# Designing a minibinder against a bacterial GAF domain-containing protein

The target was a bacterial GAF domain-containing protein, with this sequence: MKKTEALKQMNRQLESLIAGEKNTIANLSNAAALLAHQLPDVSWAGFYLYDRQADHLVLGPFQGKPACIRIPNGKGVCGAAFAKKETLIVGDVHTFKGHIACDADSNAEIVIPLEKDGIYFGVLDIDSTTHHRFDQVDQLYLEDFVRILIENIDVLSVIEVY

The starting design was a helical minibinder of 94 residues: NRRRLRRLQRDAERIMREVAAIADPKERKRVLEREIKKMERRHPGVSRRSMRLVKALLEIIREQLDRAKNKRERQKVLRTWLKLIAELIRRLMQ

Folding the sequences together gives this model.
């Protein structure tokens, strides 16, 4: 199956999986599980949610090894993507200025901000042990994955946590 | 108490309109911080949780206003935000 067709199929699976479900924890948990099971060569997939009072990203639902619990806004790939409000693709995390090494085996990373109604409330973070694992095709379909996921996210519920 | 929450909502909306009219981010932040302290004093009967959530939404609008390029974008931010505060207050009344 071509890479693009597999990514499209994963996005259709997400749409079906979250249909009619409004619980944010459940949807983020199932989304992380879907990413980890459907994406080849991924060592970690999950979410960080923004704690406005502390100005940190805080570990949300994920699949993979235990991770950093808190990432300061602007720091690491996750903090930088959140601060810049844009997707970052890093082919080798060890060359990224300000990298936070939560997992020494991680080599490549893609981070996508979570936004609804102009409110940025977190990031999707995906790691691989393979250098340069993520490209612009991954970015295109993973941004679409986030778009689908966000439709069923209640931003006020996320804000209420923190 | 529904009446207390509606008074809080009107106060938050007034603050939002005031800060949306301010173009300079440093002045906007200073005014918001001052107005939040005043709001806390005006609404002593509101629960700690309700006050925390309203304050969080006020900071979010300030952040969005900081990113807005012009007055038109600030007004769009304000309109969206007025809907969000109304929805939050509705939930707190339940």
């Amino acid at each position: 199956m071509k890479k693009t067709e597999a990514l499209k199929q994963m996005n259709r699976q997400l749409e079906s999986l979250i249909a009619g479900e409004k619980n944010t924890i459940a949807n983020l948990s199932n989304a992380a599980a879907l990413l980890a099971h459907q994406l080849p060569d991924v060592s970690w997939a999950g979410f960080y949610l923004y704690d406005r009072q502390a100005d940190h990203l805080v570990l949300g639902p994920f699949q993979g090894k235990p991770a950093c619990i808190r990432i300061p806004n602007g720091k690491g790939v996750c903090g930088a993507a959140f601060a810049k409000k844009e997707t970052l693709i890093v082919g080798d995390v060890h060359t990224f200025k300000g990298h936070i090494a939560c997992d020494a085996d991680s080599n490549a990373e893609i981070v996508i901000p979570l936004e609804k109604d102009g409110i940025y409330f977190g990031v999707l973070d995906i790691d691989s042990t393979t250098h340069h694992r993520f490209d612009q095709v991954d970015q295109l379909y993973l941004e679409d994955f986030v778009r689908i996921l966000i439709e069923n996210i209640d931003v006020l519920s996320v804000i209420e946590v923190y | 108490n529904r009446r207390r929450l509606r008074r809080l909502q009107r106060d938050a909306e007034r603050i939002m309109r005031e800060v949306a009219a301010i173009a300079d981010p440093k002045e906007r932040k200073r005014v918001l911080e001052r107005e939040i302290k005043k709001m806390e004093r005006r609404h002593p009967g509101v629960s700690r949780r309700s006050m925390r959530l309203v304050k969080a939404l006020l900071e979010i609008i300030r952040e969005q206003l900081d990113r807005a390029k012009n007055k038109r974008e600030r007004q769009k931010v304000l309109r969206t935000w007025l809907k969000l505060i109304a929805e939050l207050i509705r939930r707190l009344m339940q």

All structures and binding changes described here came from computational predictions, and none was measured.

The binder met the target with helices 3 and 4. On helix 3, I60 and E63 contacted the target's R52, while Q64 and R67 hydrogen-bonded to the backbone of target G118, in a loop. Binder L53, L57 and E87 lay against a helical stretch of the target bearing L156, I159 and E160. Binder R49 formed a salt bridge with target E160, and R91, on helix 4, paired with target D154 and E160. Each trial was built on and compared with the best design so far, called the template.

Trial 1. Here is what E63→D and W81→F did together: they raised predicted affinity. On helix 3, the shorter D63 gave up the salt bridge to target R52. On helix 4, W81 had made no lasting contact, and F81 only grazed target D117 and I119. Binder L57 and I60 also lost packing against target L156 and I159, respectively. These contacts did not explain the gain, and neither replacement could be credited alone. Both entered the template.

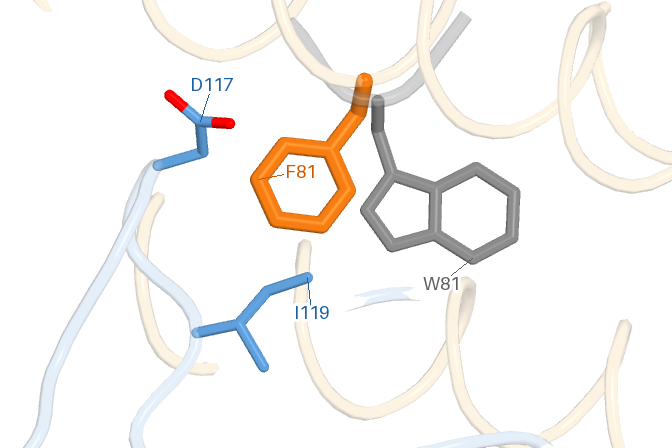
W81→F is shown near target D117 and I119, with the old side chain gray, the new one orange and target residues blue. Dashes in these pictures mark polar contacts in a single prediction; the text follows the consensus of the predictions, so the two can differ.

Trial 2. In the model, Q64→A appeared to boost binding. The glutamine had pressed against target G118 and hydrogen-bonded to its backbone, whereas alanine merely brushed it. Binder R67, however, regained its own bond to that backbone, and L57 returned to target L156. A small side chain may have let helix 3 settle better against the loop. A64 was carried forward.

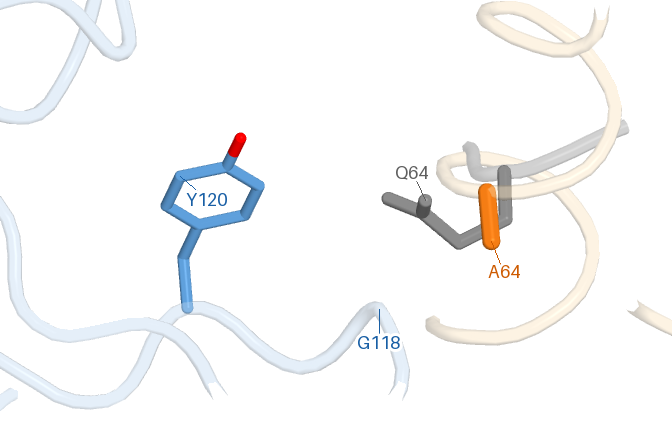
Q64→A is shown with target G118 and Y120.

Trial 3. What R67→K did to predicted binding, relative to the template, was reduce it. Lysine kept the helix 3 arginine's packing against target K85 and Y120 but lost the hydrogen bond to the G118 backbone. Binder R91 also lost a bond to target S157. Positive charge alone was evidently insufficient, perhaps because arginine's longer reach and broad guanidinium group suited the backbone better. R67 stayed.

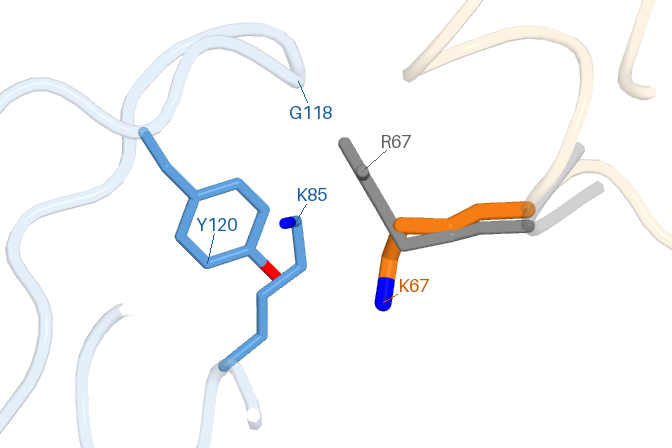
R67→K is shown with target K85, G118 and Y120.

Trial 4. The replacement R67→A lowered predicted affinity. Alanine removed the proximity of like charges with target K85, but also all of the arginine's packing and its backbone bond. Binder I60 and A64 gained packing, while R49 lost its salt bridge to target E160 and R91 its bond to target S157. Together with the lysine result, this suggested that arginine's contacts outweighed any repulsion. The template was unchanged.

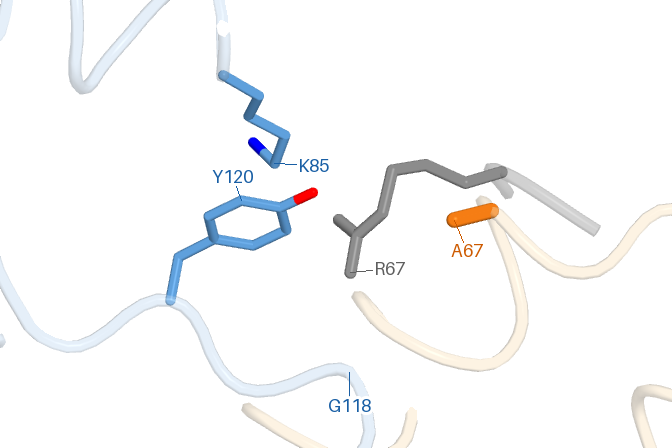
R67→A is shown with target K85, G118 and Y120.

Trial 5. By the calculations, I60→N appeared to strengthen binding. Isoleucine, on helix 3, had rested against target R52 and I119. Asparagine kept the I119 contact and hydrogen-bonded to R52, so a compact, neutral amide plausibly suited this partly charged surface better. Binder E59 and A64 gained packing against target R52 and G118, respectively, although the R49 salt bridge was lost. N60 joined the template.

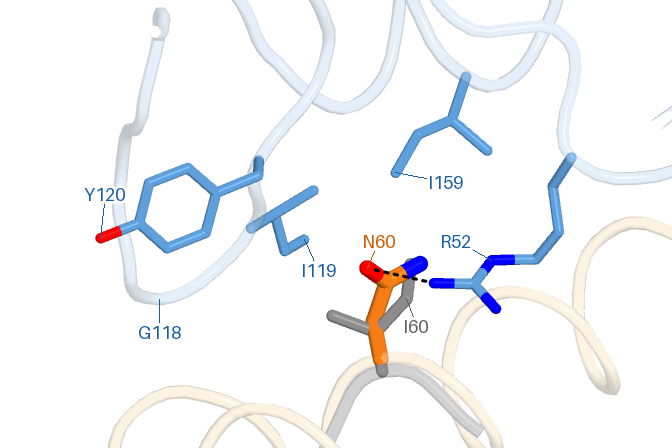
I60→N is shown with target R52, G118, I119, Y120 and I159.

Trial 6. What E59→M did to modelled binding was essentially nothing. The glutamate on helix 3 had both lain against target R52 and formed a salt bridge with it, and methionine kept only the packing. That charge pair seemed dispensable, as exposed salt bridges often are. The template retained E59.

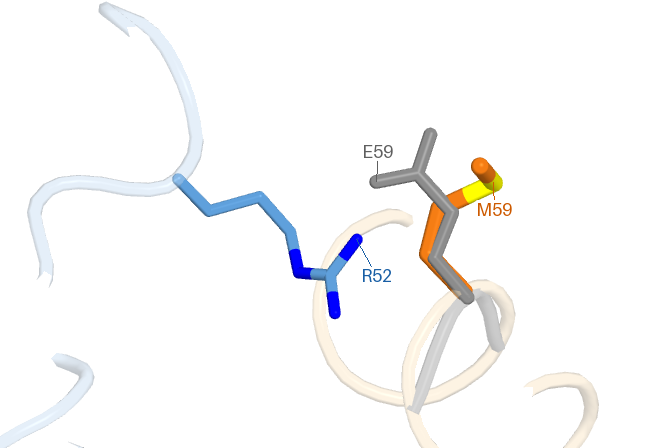
E59→M is shown with target R52.

Trial 7. Here is what L53→I did: it left predicted affinity about the same. Leucine, on helix 3, had contacted target I159 and E160, while isoleucine reached only E160. Binder L88 picked up contact with E160 as L57 left target L156. These small packing shifts may have offset each other. L53 remained.

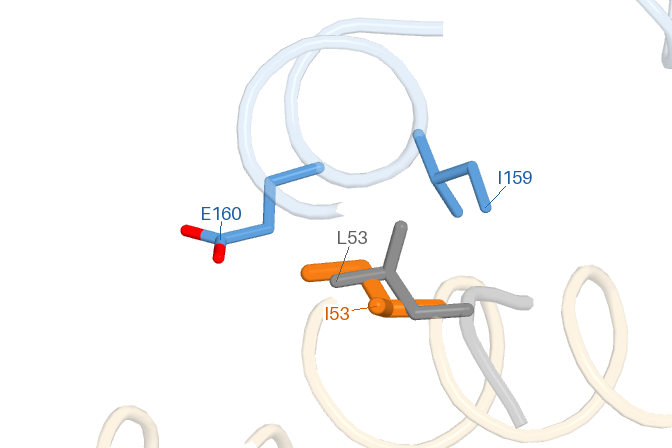
L53→I is shown with target I159 and E160.

Trial 8. In the model, N60→I with A64→L appeared to compromise binding severely. I60 traded the hydrogen bond to target R52 for packing against R52 and I159, and L64 extended beyond target G118 to I119. On helix 4, T80 and F81 lost their contacts with target D117 and I119, while binder R62 came near the like-charged target R52. Undoing the change from trial 5 probably cost something, and leucine may have crowded the loop, but it was not tested alone. Neither replacement was kept.

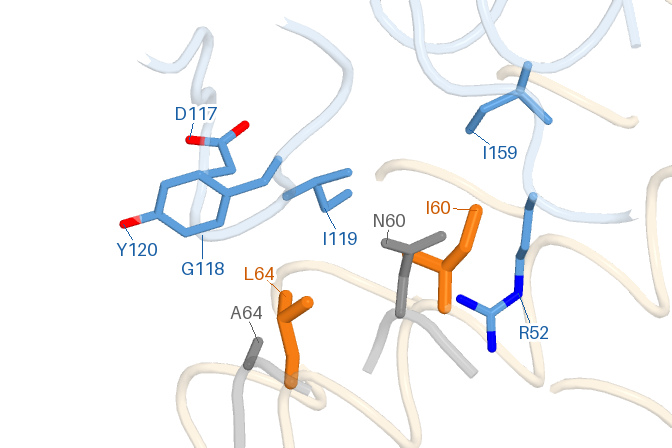
N60→I and A64→L are shown with target R52, D117, G118, I119, Y120 and I159.

Trial 9. What F81→E and R91→G did to predicted binding was reduce it sharply. In the template, F81 had leaned on target I119, while R91 had paired with target D154 and E160, lain against L156 and hydrogen-bonded to S157. The variant could not be placed reliably on the target, so its contacts were unknown. Putting an acid beside a hydrophobic residue and removing an arginine from an acidic patch could each have hurt. Both were discarded.

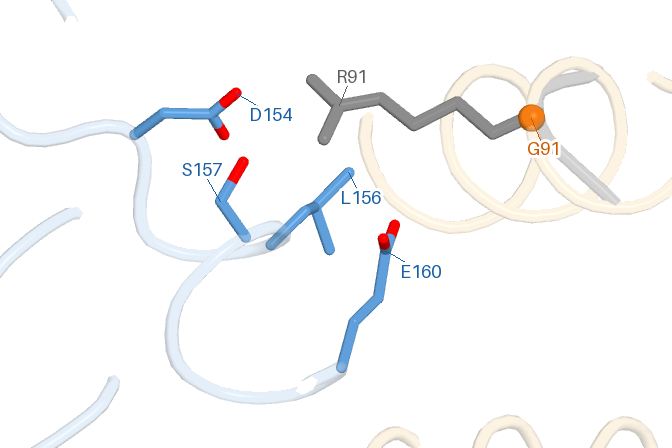
R91→G is shown with target D154, L156, S157 and E160, with the variant laid onto the earlier design's pose.

Trial 10. The replacement R49→H kept predicted affinity roughly unchanged. In this template the helix 3 arginine only skimmed target E160, and histidine did likewise. The binder's own R52 gained a hydrogen bond to the E160 backbone, while R91 lost its salt bridge to that residue. Position 49 seemed peripheral, and R49 stayed.

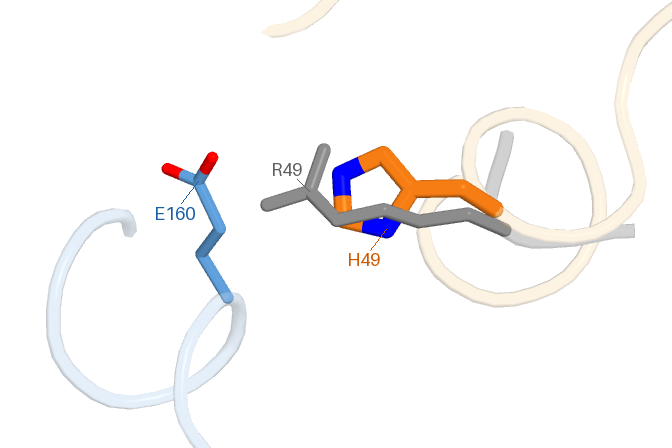
R49→H is shown with target E160.

Trial 11. Computationally, I61→L with D63→E appeared to boost binding. Both lay on helix 3, where neither residue at 61 made lasting contact with the target. By now D63 had formed a salt bridge with target R52, and E63 preserved it. Binder R49 recovered its bridge to target E160, while L57 left target L156. Glutamate's longer reach or leucine's greater preference for helices might have helped, but the contacts did not settle the cause. Both entered the template, restoring the original residue at 63.

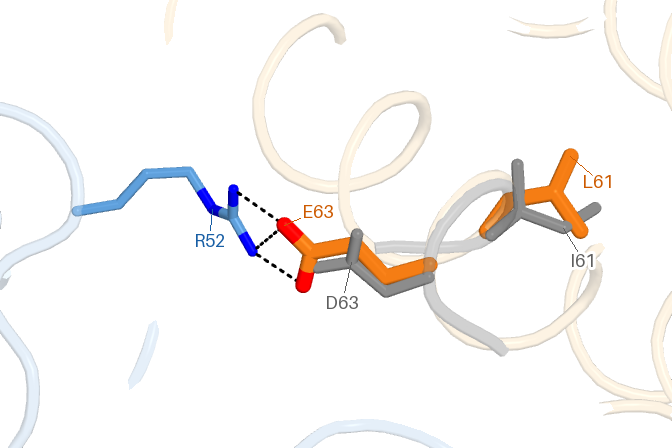
D63→E and I61→L are shown with target R52.

Trial 12. What R91→S did to modelled binding was weaken it greatly. Serine hydrogen-bonded to target E160 but could not replace the salt bridges to D154 and E160 or the packing on L156. Binder R49 and E87 also lost their contacts with this region. The site apparently needed a long, positive side chain, which also fitted trial 9. R91 was retained.

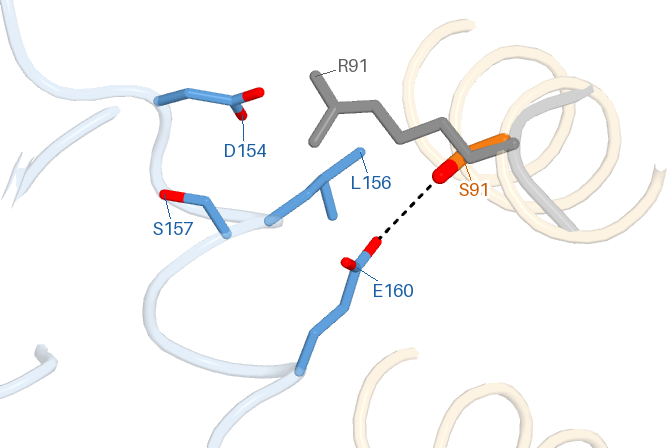
R91→S is shown with target D154, L156, S157 and E160.

Trial 13. Here is what T80→I did: it left predicted affinity about where it was. Both side chains rested against target D117 from helix 4, and no other contact changed. Threonine's hydroxyl seemed unnecessary, and extra hydrophobic bulk brought no evident benefit beside an aspartate. T80 stayed.

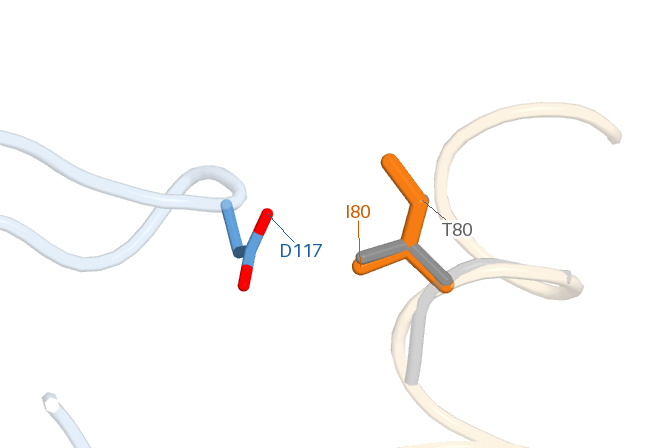
T80→I is shown with target D117.

Trial 14. In the model, N60→R appeared to impair binding. Arginine kept the contact with target I119 and added a hydrogen bond to the Y120 backbone. However, it replaced the bond to target R52 with packing that put like charges together, and binder R62 also approached that residue. Repulsion probably outweighed the new bond. The template kept N60.

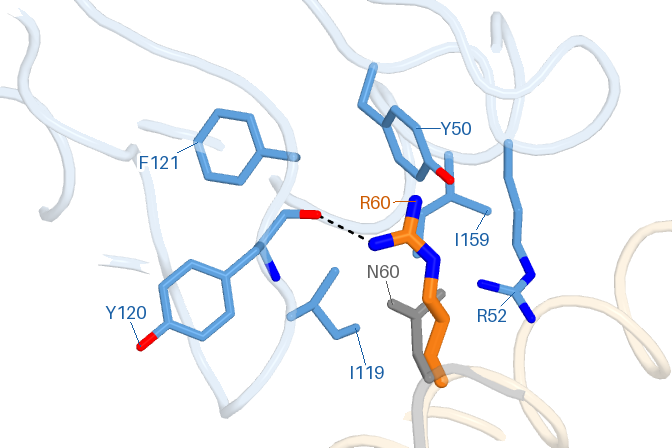
N60→R is shown with target Y50, R52, I119, Y120, F121 and I159.

Trial 15. What F81→R did to predicted binding was reduce it steeply. Arginine still contacted target I119 and gained a hydrogen bond to the D117 backbone. Binder L57 and L88 gained packing on target L156, but A64 lost its contact with target G118. The size of the drop was not obvious from these contacts, though a charged group may have been a poor substitute for a nonpolar ring beside I119, as it may have been in trial 9. F81 remained.

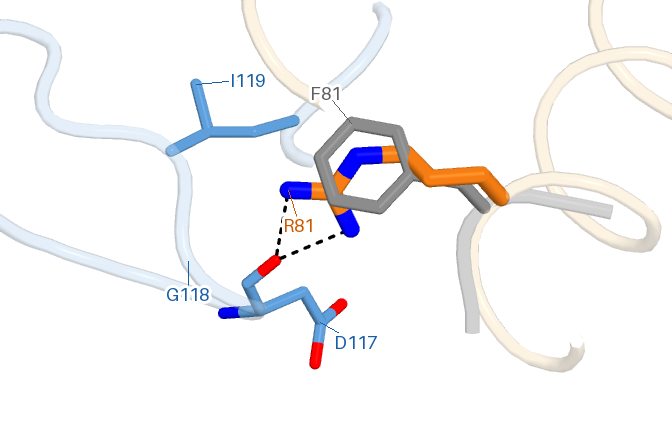
F81→R is shown with target D117, G118 and I119.

The best design overall was the template from trial 11: NRRRLRRLQRDAERIMREVAAIADPKERKRVLEREIKKMERRHPGVSRRSMRLVKALLENLREALDRAKNKRERQKVLRTFLKLIAELIRRLMQ

It differed from the start by I60→N, I61→L, Q64→A and W81→F. Its predicted binding was far better, and its interface was modelled with confidence.

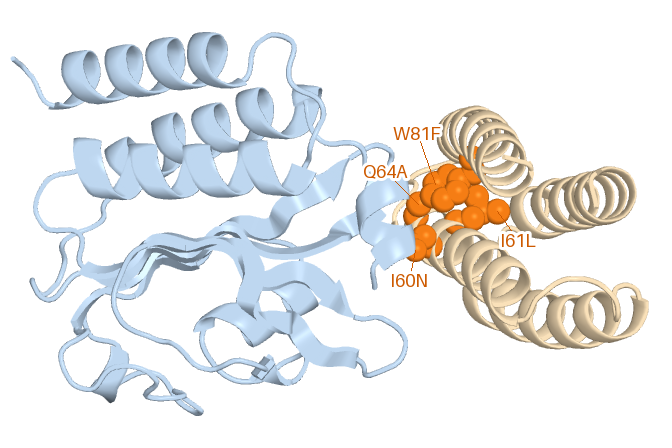
The final complex is shown with the target pale blue, the binder pale orange and the side chains that differ from the start as orange spheres.

For this target, the predictions favored a binder with arginine at 91, reaching target D154 and E160 across L156, and arginine at 67, bonding to the target's G118 backbone beside Y120. They favored a compact, neutral hydrogen-bonding residue at 60 next to target R52, a small residue at 64 against target G118, and phenylalanine at 81 against target I119. The preferred design also had an acid at 63 and leucine at 61, although neither position was tested alone. Binder positions 49, 53, 59 and 80 tolerated the alternatives tried. The predictions argued against shortening either key arginine, placing positive charge at 60, putting a charged residue at 81 and, more tentatively, adding bulk at 64.